Q: How does a binder cover a patch of leucines, methionines and other nonpolar side chains while also suiting the charged groups at its rim? That is the problem posed by this largely helical site on the acyl carrier protein of Mycolicibacterium fluoranthenivorans.

The target: MSDTVKGMTATREEVLLAVRELIAERLEIPLAEVPPEAPLFELSGMDSLKLMHGMLLVEQRFGVTVDTNKAITVQTVQDLADLLLSSMEDN

The starting 65-residue minibinder: MNKLSKKERRKFVQAIIFYVIVKRYIADNGGSIDEVVEKAKEAAEELGEEIDEEEFKEELKSILN

A model of the two together, with the target as the first chain:
């Protein structure tokens, strides 16, 4: 376990970018309109179903299972990325 | 960081509940779309929210295809 596992590890920046890209694609808006500090439900066209779908897509991309106990604290795009990153650490 | 309004937080909780329900459908590999929709309606009603069944079904089909 002393070896670095490079291909299976995602950085905070990589997870954030992936989340932003998936959200932008699902909402059909430019990536620039999905900044990290944006509240999720202030994004143009966001609703509960689109957010659900986005979470599933990110989960599939990174092989993660979302920790729903922590989900209640999520407010912004960055918060969602941090939730997913946290879920990756738990295997 | 601004706090979400109570309405926005309920919508986020609703999204998480939908996510959990869909995950169980996929994991069970035998649940029906109609059953998933019915569970989502029950959960939304407990939150005081309504869902568009047809929109939910279309989203599920997009996810599964």
């Amino acid at each position: 376990m002393s070896d670095t596992v490079k291909g299976m590890t995602a950085t905070r920046e990589e997870v954030l970018l992936a989340v932003r890209e998936l959200i932008a694609e699902r909402l059909e808006i430019p990536l620039a309109e999905v900044p990290p500090e944006a509240p999720l439900f202030e994004l143009s066209g966001m609703d509960s179903l689109k957010l659900m779908h986005g979470m599933l897509l990110v989960e599939q991309r990174f092989g993660v299972t979302v920790d729903t106990n922590k989900a209640i604290t999520v407010q912004t795009v960055q918060d969602l990325a941090d939730l997913l990153l946290s879920s990756m650490e738990d295997n | 960081m601004n706090k979400l309004s109570k309405k926005e937080r309920r919508k986020f909780v609703q999204a998480i509940i939908f996510y959990v329900i869909v995950k169980r459908y996929i994991a069970d590999n035998g649940g029906s779309i109609d059953e998933v929709v019915e569970k989502a309606k029950e959960a939304a009603e407990e939150l005081g929210e309504e869902i568009d069944e047809e929109e939910f079904k279309e989203e599920l089909k997009s996810i599964l295809n």

A: The binder starts with its first and third helices against the site. Each trial edits the best design so far, called the parent. Structures and outcomes alike are computed rather than measured, with each edit judged by how a model rates the predicted interface.

Q: What comes of the first trial, E55→L/F56→W?

A: The modelled interaction gets weaker. In the parent's third helix, both residues touch target L49; F56 also meets target M52, while E55 lies near the like-charged target D47. The variant cannot be placed reliably. Tryptophan may be too bulky, but either edit could be responsible.

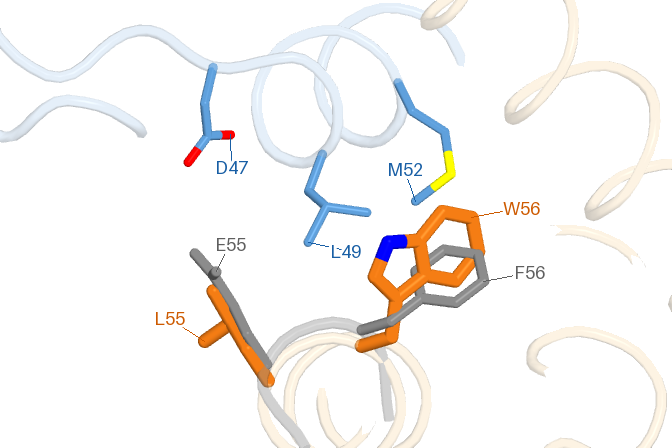
E55→L/F56→W laid onto the parent's pose, with old side chains in gray, new ones in orange, and target D47, L49 and M52 in blue. Each close-up shows one of several predicted models, with close polar atoms joined by dashes; the description keeps to bonds found in a majority of the models.

Q: And K3→R/K23→N?

A: This weakens the modelled interaction. Binder K3, in a loop, only grazes target Q75, whereas K23 in the first helix lies against target L56 and forms a salt bridge with target E59. Asparagine may be too short to reach the target, though the variant's placement is uncertain and the edits are not separated.

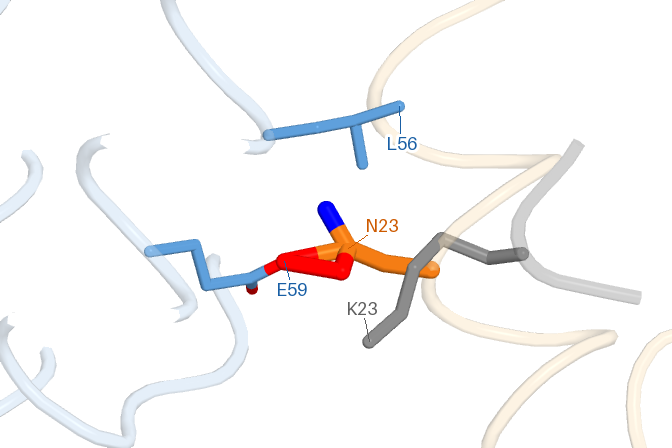
K23→N beside target L56 and E59.

Q: What does K11→R/F18→G do?

A: The modelled interaction is weaker, with no dependable arrangement of the complex. In the parent's first helix, K11 contacts target F41 and S48, and F18 covers target S48, L49 and M52. Arginine keeps the charge, while glycine removes the ring and tends to destabilize helices, making it the likelier cause.

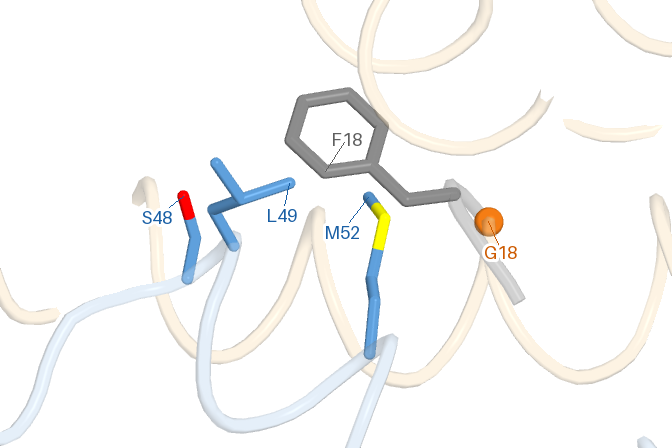
F18→G with target S48, L49 and M52.

Q: What about E59→K/S62→D?

A: The pair gives a weaker modelled interaction. Binder E59, in the third helix, makes a salt bridge to target R26 and a hydrogen bond to target H53, which binder S62 just brushes. Lysine might be repelled by that arginine, but there is no trustworthy structure to check.

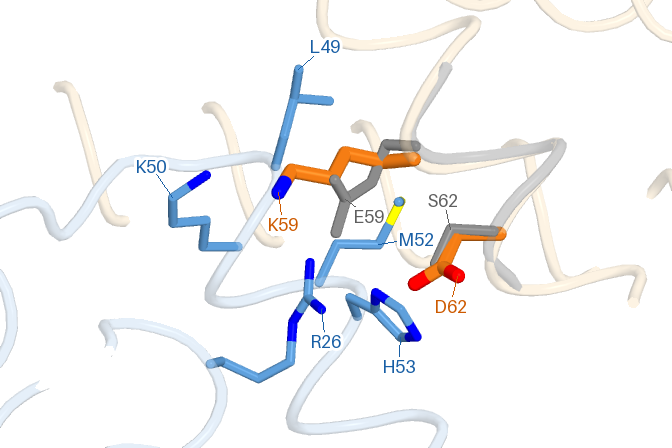
E59→K/S62→D laid onto the parent's pose, near target R26, K50 and H53.

Q: How does the single edit I16→R fare?

A: The modelled interaction weakens, so the starting design remains the parent. Binder I16 nestles against target M55, T68 and A71. The variant's position is unresolved, but a long, charged side chain probably suits this mostly nonpolar spot poorly.

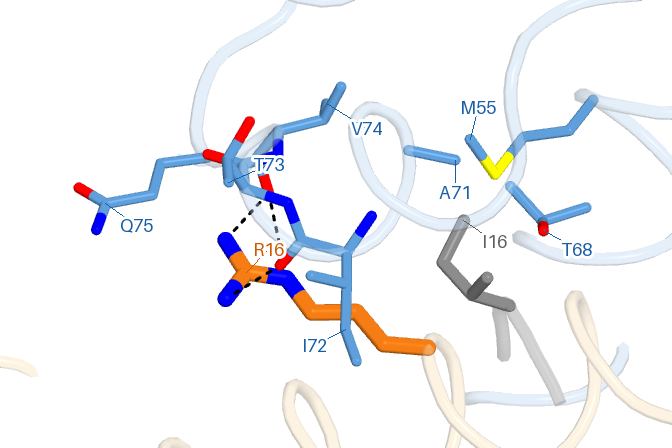
I16→R among target M55, T68, A71 and I72.

Q: And L4→M?

A: The modelled interaction gets stronger, and this becomes the parent. Binder residue 4, in the loop before the first helix, rests on target Q75 either way. Elsewhere, binder E59 gains contact with target L49, while binder Y19 and F56 lose packing against target V66 and M52, respectively. These shifts do not clearly explain the gain.

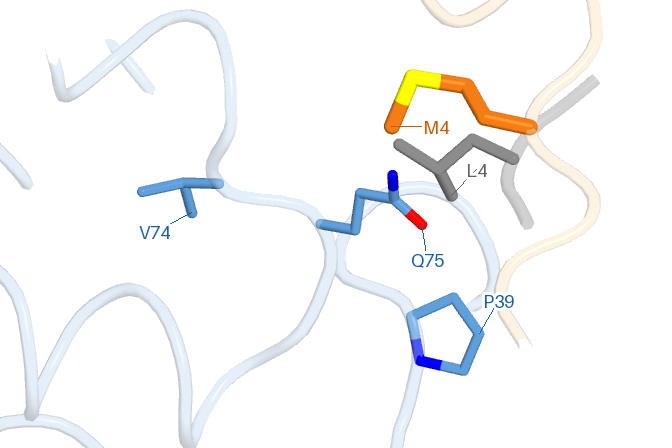
L4→M near target P39, V74 and Q75.

Q: What happens with A15→D/E59→M?

A: The modelled interaction becomes much weaker, and the binder has no convincing placement. In the parent, the small A15 of the first helix sits against target S48 and L51, where aspartate would likely bury a charge. Methionine also gives up binder E59's hydrogen bond to target H53, so the cause may be shared.

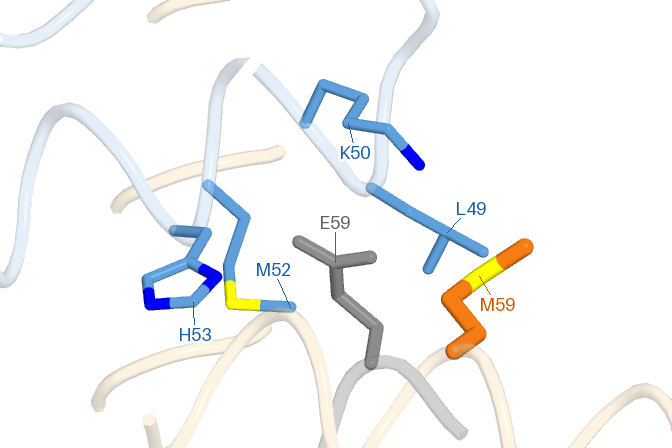
E59→M laid onto the parent's pose, by target L49, M52 and H53.

Q: What follows from F12→L/Q14→L?

A: A stronger modelled interaction, and both first-helix edits are carried forward. Binder F12 contacts target F41, L51 and V74, whereas L12 meets target I72. Binder I16 also gains contact with I72, though it loses target M55, and binder R9 gains a hydrogen bond to I72's backbone. Binder L14 stays against target S48 without glutamine's hydrogen bond. The helix may settle better around target I72, but neither edit can be credited alone.

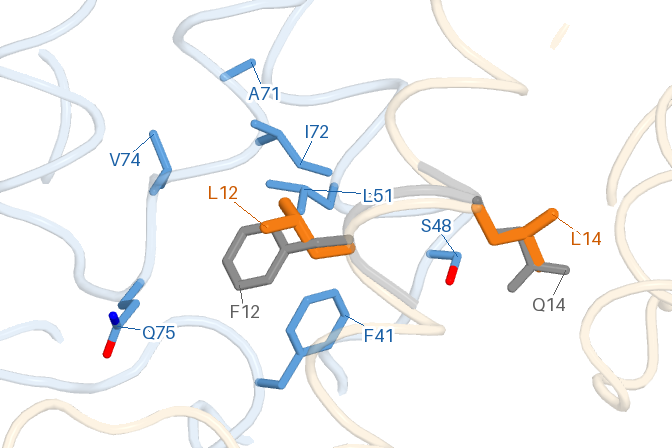
F12→L/Q14→L with target F41, S48, L51, I72 and V74.

Q: How about N2→H/E8→L?

A: The modelled interaction is about the same, and the parent stays. Binder L8 keeps the first helix's contact with target F41 and removes a negative charge near target E42. Binder H2 loses asparagine's faint touch on target Q75, and binder R9 loses its hydrogen bond to target I72. These changes may cancel or simply matter little.

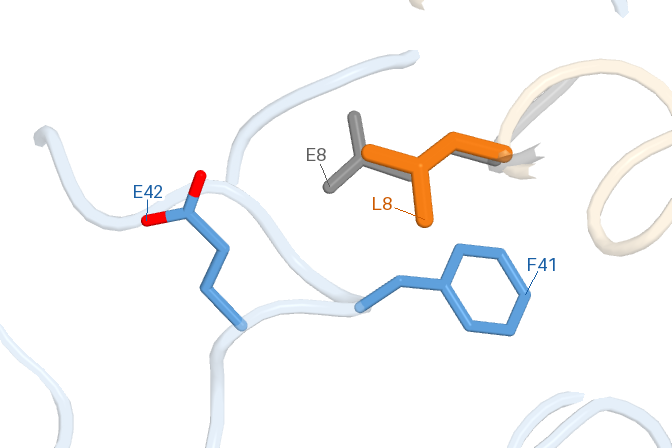
E8→L beside target F41 and E42.

Q: What does A15→L/E59→W give?

A: A far weaker modelled interaction, without a reliable structure. Leucine is nonpolar but may not fit where binder A15 meets target S48 and L51. Tryptophan adds bulk of its own and removes binder E59's salt bridge to target R26. Crowding at either position is plausible.

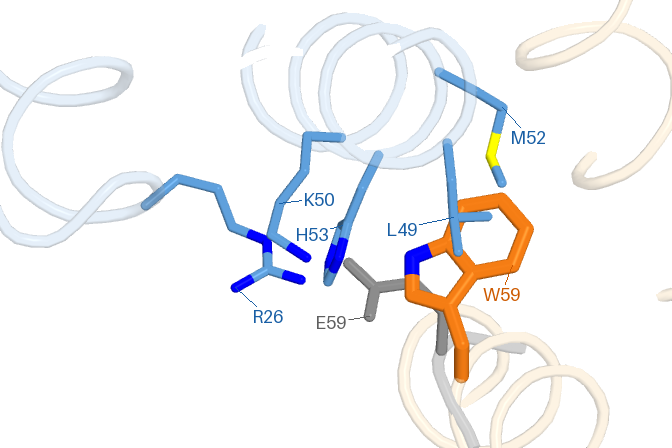
E59→W laid onto the parent's pose, near target R26, L49 and H53.

Q: And F18→D/E59→T?

A: The modelled interaction weakens greatly. Aspartate replaces the binder ring covering target L49 and M52 with a short, charged group, probably a poor partner for them. Threonine cannot keep binder E59's ionic link to target R26 either. The new contacts are too uncertain to describe.

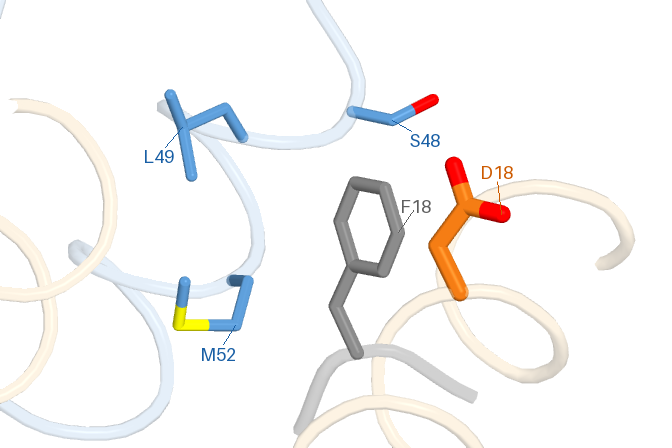
F18→D laid onto the parent's pose, with target S48, L49 and M52.

Q: How does A15→S/V22→W turn out?

A: Here too the modelled interaction is much weaker, with no settled placement. Serine adds a hydroxyl where binder A15 touches target S48 and L51. Two helical turns along, tryptophan must fit where binder V22 meets target M52 and L56. Both spots may be tight, and this trial cannot tell them apart.

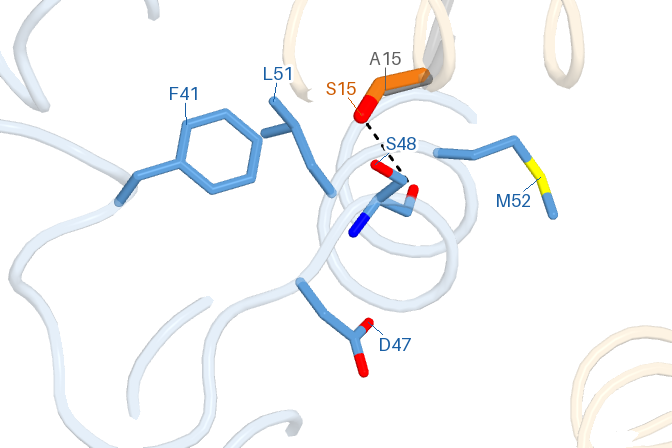
A15→S among target D47, S48, L51 and M52.

Q: What is the effect of K23→R/S62→V?

A: The modelled interaction hardly changes, so neither edit is kept. Binder R23 touches target T65 in place of lysine's contact with target L56 and salt bridge to target E59. Binder V62 lies more fully against target H53 than serine does. That salt bridge seems dispensable, at least alongside these new contacts.

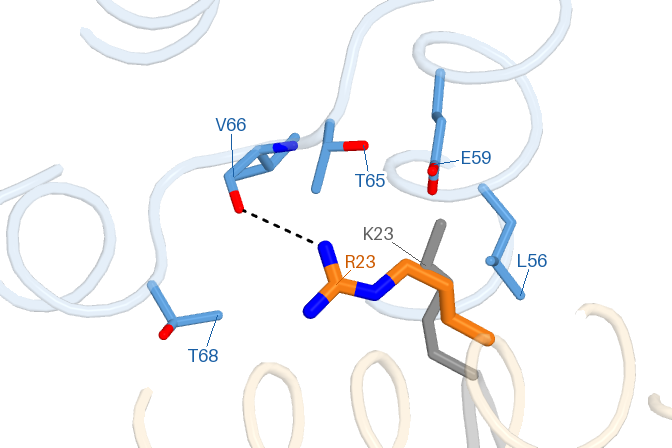
K23→R with target L56, E59 and T65.

Q: And K3→R/L14→R?

A: The modelled interaction gets far weaker, and the complex is poorly defined. Binder K3 only skims target Q75, and arginine preserves its charge. Suspicion falls more on binder position 14, where a long, charged side chain replaces the leucine against target S48, although that edit is not tested alone.

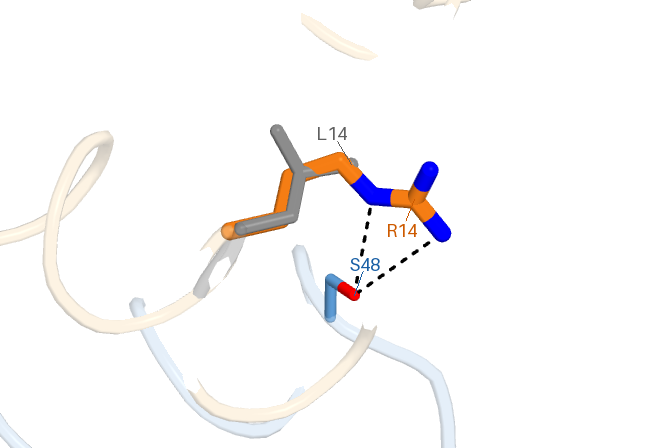
L14→R beside target S48.

Q: Where does A15→E/Y19→L lead?

A: To a much weaker modelled interaction, with no credible placement. Binder Y19, in the first helix, contacts target M55, L56 and T68 and hydrogen bonds to target E59 and the backbone of target V66. Leucine has neither its ring nor its hydroxyl. Glutamate meanwhile brings bulk and charge beside target L51, so both edits could hurt.

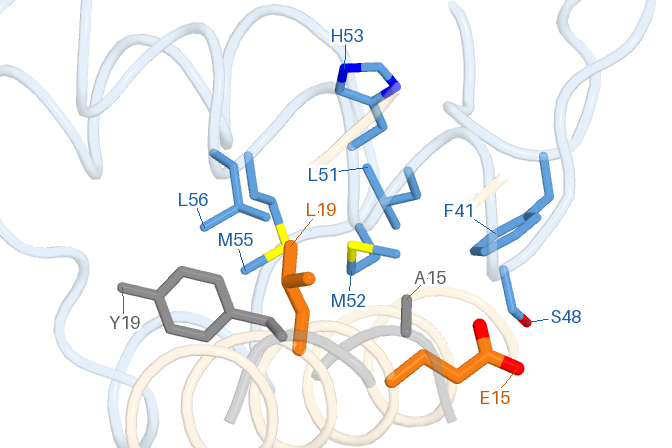
A15→E/Y19→L laid onto the parent's pose, with target S48, L51, M55 and L56.

Q: How does E8→I/R9→W compare?

A: The modelled interaction is essentially unchanged, and the parent stays. In the binder's first helix, I8 keeps the contact with target F41 while removing the like charge near target E42. Binder W9 lies against target I72 instead of hydrogen bonding to its backbone as arginine does. These positions appear to accept nonpolar side chains without a net benefit.

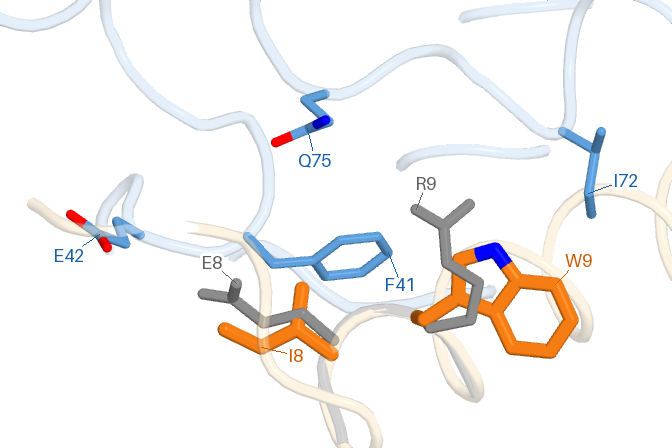
E8→I/R9→W with target F41, E42, I72 and Q75.

Q: What about F18→W/E59→L?

A: The modelled interaction strengthens, and both edits are kept. Binder W18 covers target S48, L49 and M52 as phenylalanine does, but with a larger ring system. Binder L59 lies against target M52 and H53, giving up glutamate's polar bonds to target R26 and H53. Binder E55 now pairs with R26 and is no longer close to target D47. Broader nonpolar cover with a replacement salt bridge may explain the gain, though the edits' shares are unknown. Losing binder E59 is therefore probably not enough to explain the earlier setbacks.

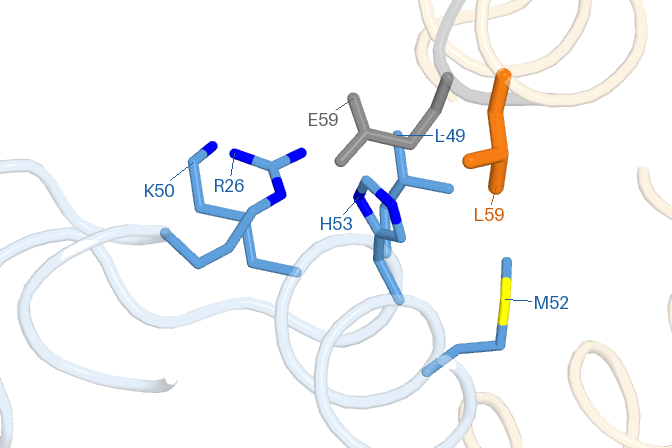
E59→L near target R26, L49, M52 and H53.

Q: Which design comes out best overall?

A: The one from that last trial, which carries L4→M/F12→L/Q14→L/F18→W/E59→L. Its modelled interaction is far stronger than the starting design's, and its interface is predicted with confidence.

Its sequence: MNKMSKKERRKLVLAIIWYVIVKRYIADNGGSIDEVVEKAKEAAEELGEEIDEEEFKELLKSILN

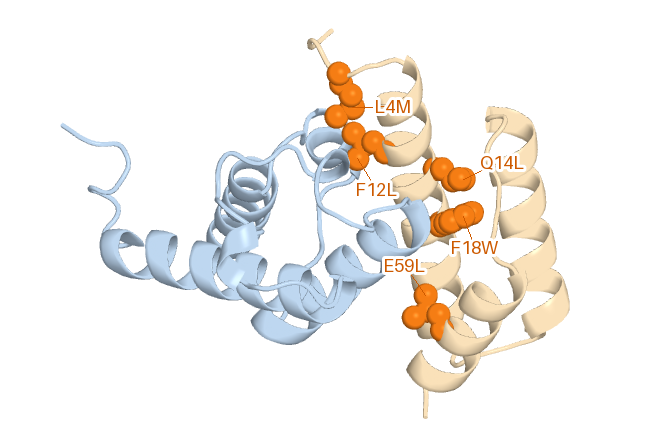
The whole final complex, with the target in pale blue, the binder in pale orange, and the side chains that differ from the start as orange spheres.

Q: So what does this target want from a binder?

A: The predictions favor a largely nonpolar face on the binder's first helix. That means an aromatic ring at position 18 over target L49 and M52, leucine at 12 and isoleucine at 16 around target I72, leucine at 14 by target S48, and compact side chains at 15 and 22. Tyrosine at 19 supplies both packing and hydrogen bonds. In the preceding loop, methionine is favored over leucine at 4, the only gain traced to a single edit.

On the third helix, the favored design has nonpolar F56 and L59 against target M52, while at the rim binder E55 pairs with target R26 and K50. Binder positions 8 and 9 look tolerant, and 23 accepts lysine or arginine.

The predictions argue against arginine at binder position 16. Less certainly, since the evidence comes from paired edits, they also disfavor arginine at 14, anything larger than alanine at 15, loss of the ring at 18 or 19, tryptophan at 22 or 56, and lysine at 59.